The target is a carboxymuconolactone decarboxylase family protein from unclassified Minwuia.

Target sequence: MTRFQLHTQETAPEDGRELLEKAEKSYGFVPNLIAGMVEAPATTEAYMALSRAVMKMSFTPEERHVVWFTINAYHDCTYCMAGHTRIANAEKIPQDVIEAARTNSPFADDRLNVLRAFTQKMVVQRGWVKDADLDHFMAAGFTKRNVIEIVGVIAHKVISNYTNHLVGTPLDPHSEQHAWTRPPSLAAE

Starting minibinder: MKFSAGLSEEEKEEVERYILSFLIEWDPDDEEEVREFIRFIRKRYPSLTEEEVREAIRELYEERR

Predicted structure:
């Protein structure tokens, strides 16, 4: 099994109990990710703060989901891919956008293809992109603010993606219908 | 959802997605968070009134129940 546990109110560190309650209020259930992450309450607090901060970014909802999906897929985080599919559906993100993000296939809107390519380069190269990459990204209508916002989203998903790898986080029942296997085009990387 | 004149159908759909995002990640029962969201969305869509945004939040919140 895992060497970590999914906490309850009875097992969580004292500072983690309030975080479990806050998560339940926000989502209607305690996501297994949060139940595992509260082993470290400060990390969980930071993660939840980043979740809220991402919603304040200048990306549209579709763009935000593309950035999230891109990072999650690169990290091969099946938990996050399933959960973000549920969230994208709840936000009424178009099905063709969700499917293209999940399968690593072209988006109909070329701005989203540019966004995915740039986001992936940022993640893979740990922020070391070339001036030409920045030029191409901004020529598609994105901004210097968007570049720094992607750094924030990467931080947000590194916390959850790495936690899920360590914990072996099982899918939440609410997301089981959205199970995901990384597409072959990403697996070669 | 009914909004002031000046929003295209595509813009209305995008506003709806923003409100749905707010309902998922933020607390619609926390007045400070509602005010912050109203500032956020009105900066993007200045023709929206605070009353229109609050009504749309209520409508979409009830639909999710």
């Amino acid at each position: 099994m895992t060497r970590f546990q999914l906490h309850t109110q009875e097992t969580a560190p004292e500072d983690g109990r309030e975080l479990l309650e806050k998560a339940e209020k926000s989502y209607g259930f305690v996501p297994n990710l949060i139940a595992g992450m509260v082993e470290a309450p400060a990390t969980t607090e930071a993660y939840m703060a980043l979740s809220r901060a991402v919603m304040k970014m200048s990306f549209t909802p579709e763009e935000r989901h593309v950035v999230w999906f891109t990072i999650n897929a690169y990290h091969d985080c099946t938990y996050c891919m399933a959960g973000h599919t549920r969230i994208a559906n709840a936000e009424k993100i178009p099905q063709d956008v969700i499917e293209a993000a999940r399968t690593n296939s072209p988006f109909a809107d070329d701005r989203l293809n540019v966004l995915r390519a740039f986001t992936q380069k940022m993640v893979v190269q740990r922020g070391w992109v070339k001036d030409a990459d920045l030029d191409h990204f901004m020529a598609a209508g994105f901004t210097k603010r968007n570049v720094i916002e992607i750094v924030g989203v990467i931080a947000h998903k590194v916390i959850s993606n790495y936690t899920n790898h360590l914990v072996g986080t099982p899918l939440d029942p609410h997301s089981e219908q959205h199970a995901w296997t990384r597409p072959p085009s990403l697996a070669a990387e | 959802m009914k909004f002031s004149a000046g929003l295209s159908e595509e813009e209305k759909e995008e506003v709806e997605r923003y409100i749905l995002s707010f309902l998922i990640e933020w607390d619609p029962d926390d007045e400070e968070e509602v005010r912050e969201f109203i500032r956020f969305i009105r900066k993007r869509y200045p023709s929206l009134t605070e009353e229109e945004v609050r009504e749309a939040i209520r409508e979409l919140y009830e639909e999710r129940r």

All structures and binding outcomes here are computer predictions, not measurements.

Problem: Is E25→Y, in the binder's first helix, harmful or helpful?

Solution: Neither, the predictions suggest. E25 hydrogen-bonds to target Y27, whereas tyrosine lies against target S51, M55, W68 and I87. The new packing may only offset what is lost, including binder R44's hydrogen bond to the backbone of target M57. The starting design remains the parent sequence.

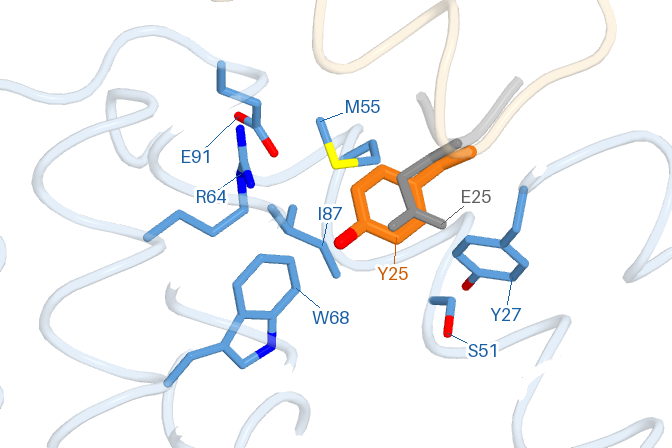
E25→Y near target Y27, S51, M55, W68 and I87, with the old side chain gray, the new one orange and target residues blue. Throughout, dashed lines are the polar contacts of just the one model drawn; the text counts only contacts that most of the models share.

Problem: Does E25→Q render the binder less effective?

Solution: No, it is predicted to be about equally effective, and is not kept. Glutamine gives up the bond to target Y27, but touches target M55 and hydrogen-bonds to target E91. As with tyrosine, this suggests that position 25 needs no negative charge.

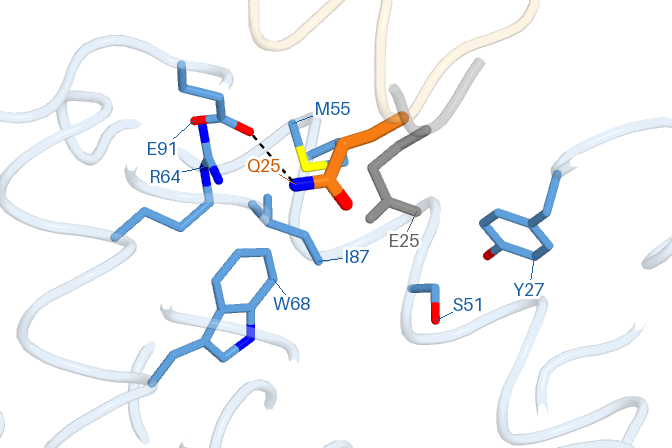
E25→Q near target Y27, M55 and E91.

Problem: Does I24→F, in the first helix, make this binder stickier?

Solution: No, it is modelled as about equally sticky. Isoleucine rests on target A90 and E91, while the larger ring reaches target Y27 and I87 instead. One patch of packing seems to be traded for another, and the parent sequence stands.

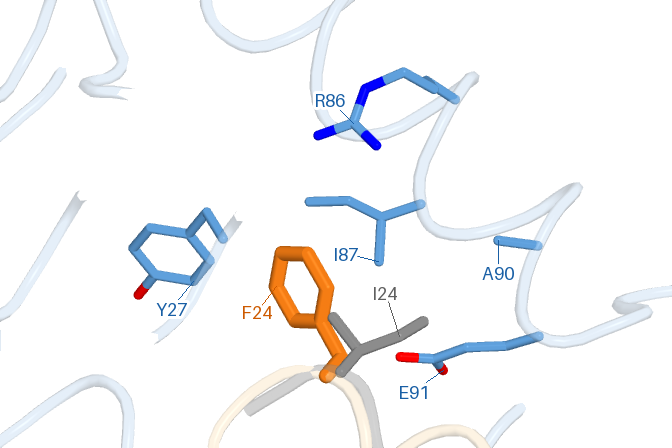
I24→F near target Y27, I87, A90 and E91.

Problem: How would E36→P, in the second helix, change the binder's engagement with the target?

Solution: It leaves predicted engagement about unchanged, and is not adopted. The salt bridge to target K56 disappears, as does the one between binder D27 and target K25. Proline makes no lasting contact and usually strains a helix, but fresh packing by binder I24 and E25 may compensate.

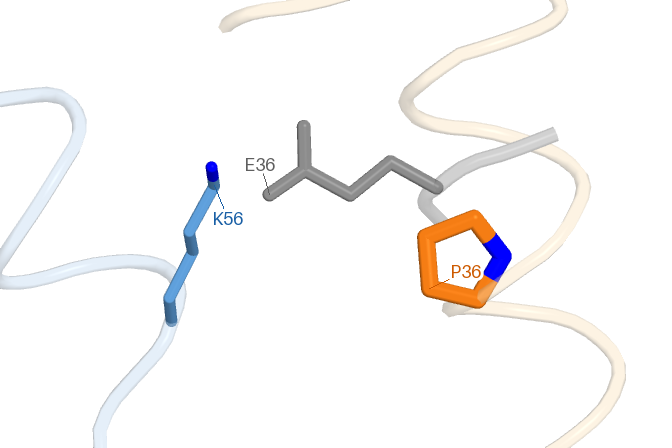
E36→P near target K56.

Problem: Does Y18→V/D27→W reduce how well the binder holds onto the target?

Solution: Yes, the predicted hold is greatly reduced, and the pair is dropped. In the parent sequence, Y18 in the first helix leans on target P61, and D27 in the following loop forms a salt bridge with target K25. Valine has less reach and tryptophan lacks the charge, but this design cannot be placed reliably on the target, and neither edit can be singled out.

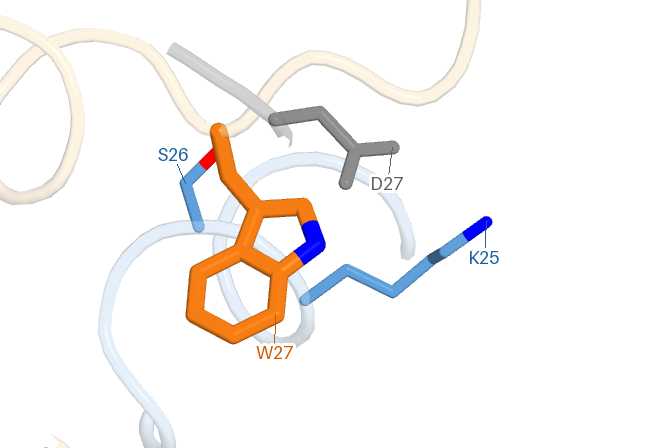
D27→W near target K25 and S26.

Problem: Is E16→Y, in the first helix, harmful or helpful?

Solution: Harmful, according to the prediction, so E16 stays. Glutamate both lies against target K92 and forms a salt bridge with it, while tyrosine finds no stable partner. This lysine probably favors an opposite charge over a neutral ring.

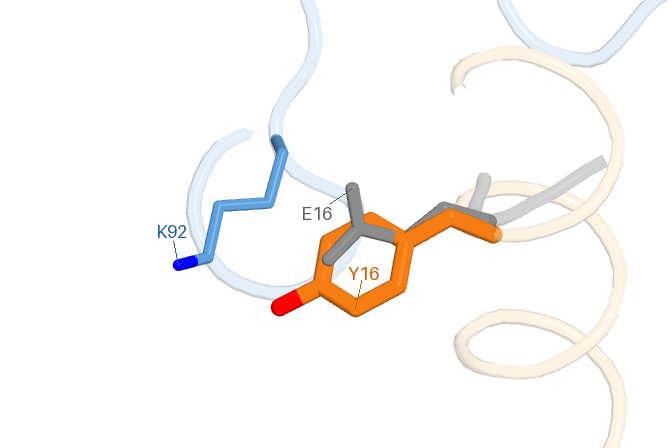
E16→Y near target K92.

Problem: Does S21→G, in the first helix, render the binder less effective?

Solution: No, it is predicted to be more effective, and this design becomes the parent sequence. Serine hydrogen-bonds to target R64 and E91, whereas glycine only grazes target M55 and E91. Binder R44 also moves its hydrogen bond from the backbone of target M57 to that of S58. Lost bonds do not explain a gain, but removing the side chain may let the helix settle more comfortably.

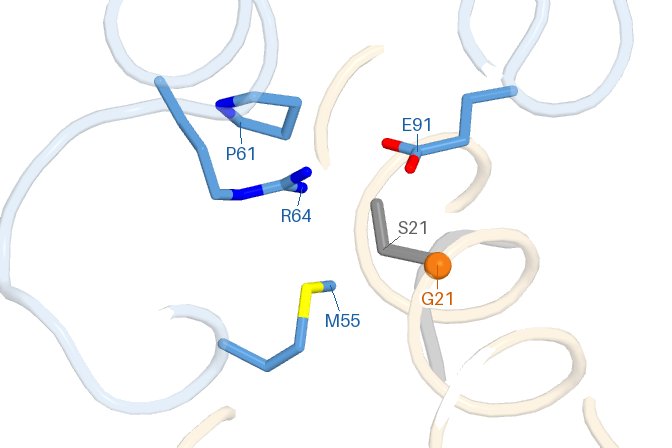
S21→G near target M55, P61, R64 and E91.

Problem: Does Y18→L make this binder stickier?

Solution: No, it is computed to be less sticky, so Y18 stays. Tyrosine now hydrogen-bonds to the backbone of target F59 as well as covering target P61, and leucine retains only the P61 contact. Either the bond or the ring could be what is missed, since flat aromatic faces often pair well with proline.

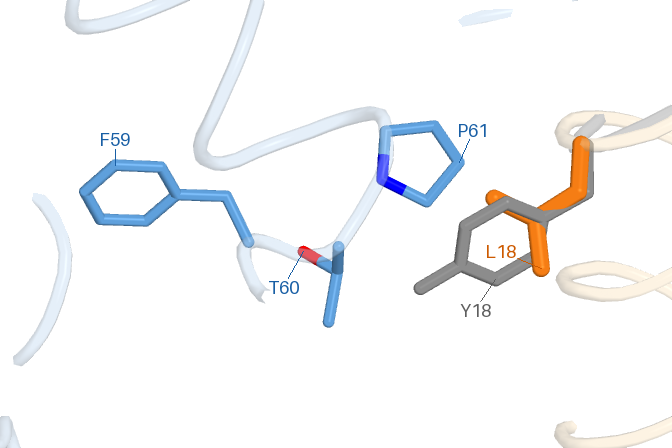
Y18→L near target F59, T60 and P61.

Problem: How would E14→Y/R17→I, both in the first helix, change engagement?

Solution: It sharply weakens predicted engagement, and is set aside. In the parent sequence, E14 touches target T60. R17 lies against target P61 and P94, forms a salt bridge with E62 and hydrogen-bonds to the K92 backbone. Isoleucine can make neither polar interaction, a plausible cause, but the design has no dependable bound arrangement and E14→Y may contribute too.

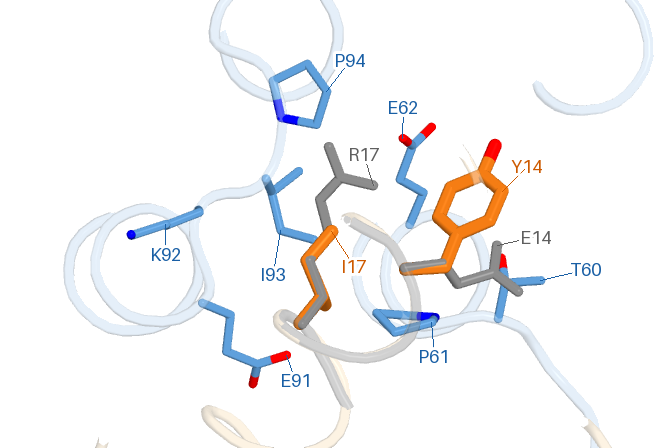
E14→Y/R17→I laid onto the parent sequence's pose, near target T60, P61, E62, K92 and P94.

Problem: Does L20→I/E25→D, both in the first helix, loosen the binder's hold?

Solution: Yes, the modelled hold is far looser, so neither edit is kept. L20 packs against target E91 and K92, while isoleucine shifts to A90 and E91. Aspartate preserves glutamate's contacts with target Y27 and M55. However, binder R17 loses its salt bridge to target E62 and its contact with P94. These conservative edits may nudge the helix out of place, though their separate roles are unknown.

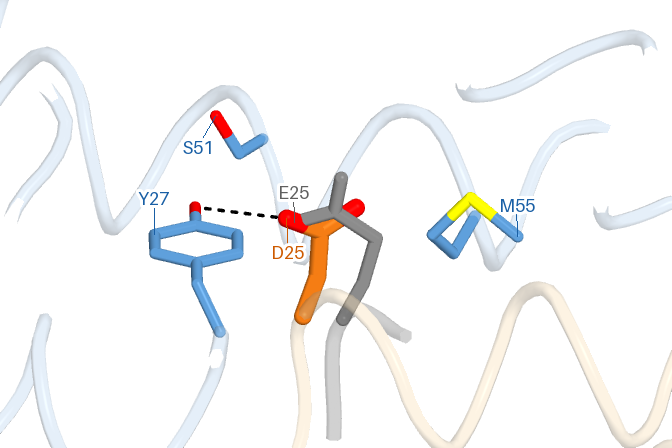
E25→D near target Y27, S51 and M55.

Problem: Is E33→D, in the second helix, harmful or helpful?

Solution: Helpful, by the prediction, and it joins S21→G in the parent sequence. Both acids form a salt bridge with target R52, and binder E25 gains packing against target Y27. The shorter acid may hold the arginine in a better position, though the contacts say little about why.

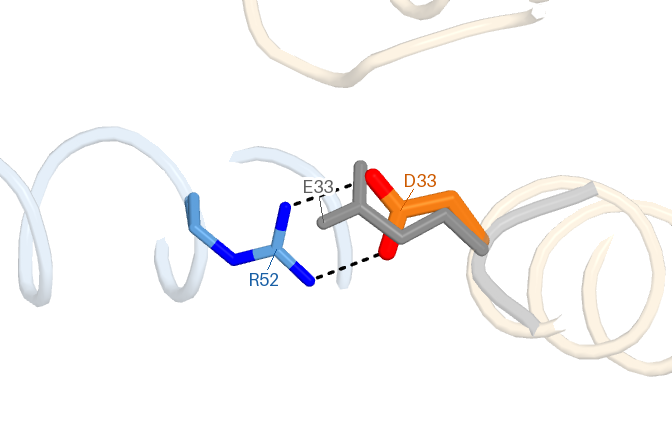
E33→D near target R52.

Problem: Does P28→Q/Y61→L render the binder less effective?

Solution: Yes, it is predicted to be less effective, and is discarded. Neither binder position, 28 in the loop or 61 in the third helix, keeps steady contact with the target before or after. Yet binder W26 loses a hydrogen bond to the backbone of target R52, and binder I24 slides from target Y27 to I87 and A90. The effect is presumably indirect, perhaps through a looser loop or altered packing within the binder.

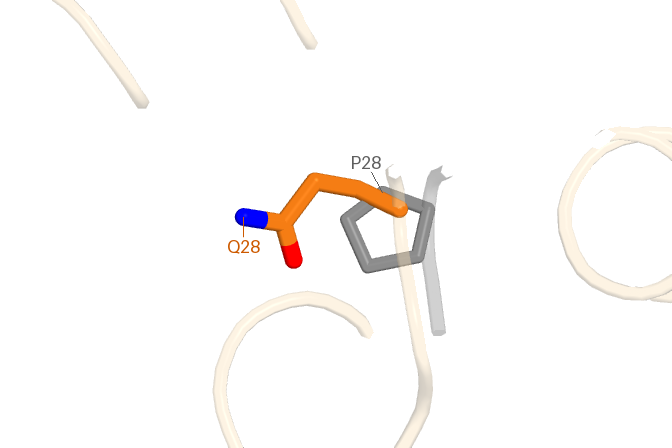
P28→Q, with no target residue close enough to be drawn.

Problem: Does Y18→F/W26→F make this binder stickier?

Solution: Yes, it is predicted to be stickier, and both edits enter the parent sequence. F18 gives up the bond to the target F59 backbone but covers T60 as well as P61. In the loop, F26 loses the bond to the target R52 backbone yet still lies against R52, M55 and K56. Binder I24 and E25 also adjust their packing. Neither edit can take sole credit, but both hydrogen bonds appear dispensable with the rings in place, which suggests that leucine at 18 suffers from lacking a ring.

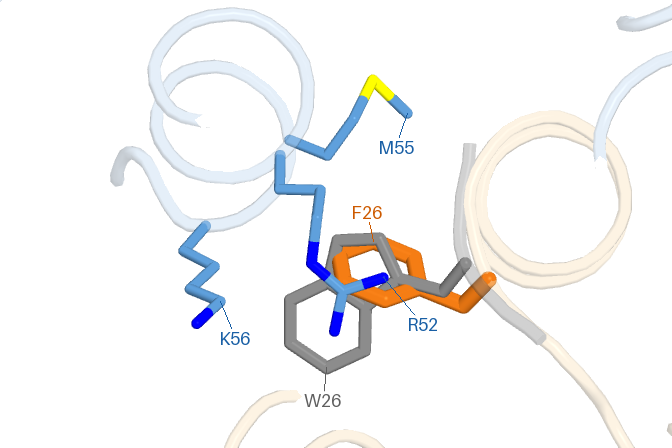
W26→F near target R52, M55 and K56.

Problem: How would F18→P change engagement?

Solution: It greatly weakens predicted engagement, so F18 stays. The ring that covers target T60 and P61 is gone, and no trustworthy bound arrangement emerges. Proline also lacks the backbone NH that a helix relies on, so it may distort neighboring contacts too.

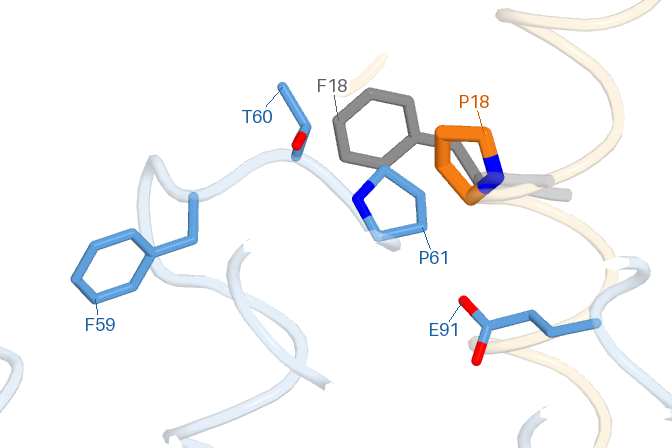
F18→P near target F59, T60 and P61.

Problem: Does R17→E reduce the binder's hold?

Solution: Yes, the predicted hold is reduced, and R17 is retained. Glutamate touches target P61 and I93, but loses arginine's salt bridge to E62, its bond to the K92 backbone and its packing on P94. It also puts a negative charge beside target E62, where repulsion probably adds to the cost.

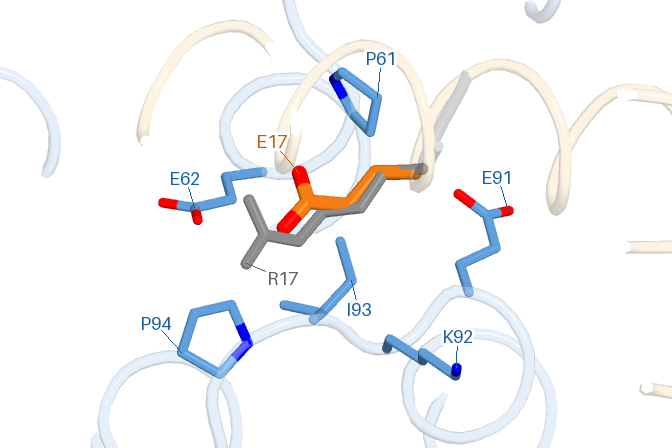
R17→E near target P61, E62, K92, I93 and P94.

The best design carries Y18→F/S21→G/W26→F/E33→D. It is predicted to bind far better than the starting design, with a confidently modelled interface.

Final sequence: MKFSAGLSEEEKEEVERFILGFLIEFDPDDEEDVREFIRFIRKRYPSLTEEEVREAIRELYEERR

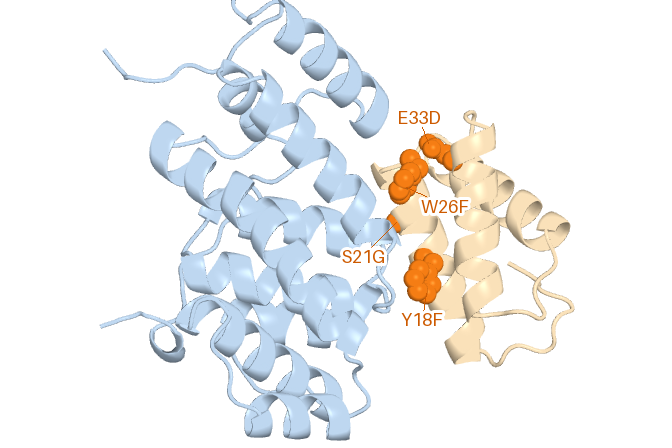
The final complex, with the target pale blue, the binder pale orange and side chains that differ from the start shown as orange spheres.

Against this target, the predictions favor a binder whose first helix and following loop carry most of the interface. They favor aromatic rings at binder position 18, over target T60 and P61, and at 26, against target R52, M55 and K56, with phenylalanine at both in the best design. Glycine is preferred to serine at 21, and L20 supplies packing on target E91 and K92.

The favored charges complement the target: binder E16 for target K92, binder R17 for target E62, and binder D33 for target R52. Positions 24, 25 and 36 each tolerate at least one substitution without predicted gain.

The predictions argue against leucine or proline at 18, tyrosine at 16 and an acid at 17. They also disfavor Y18→V/D27→W, E14→Y/R17→I, L20→I/E25→D and P28→Q/Y61→L as pairs, so even edits that look mild or lie outside the interface call for care.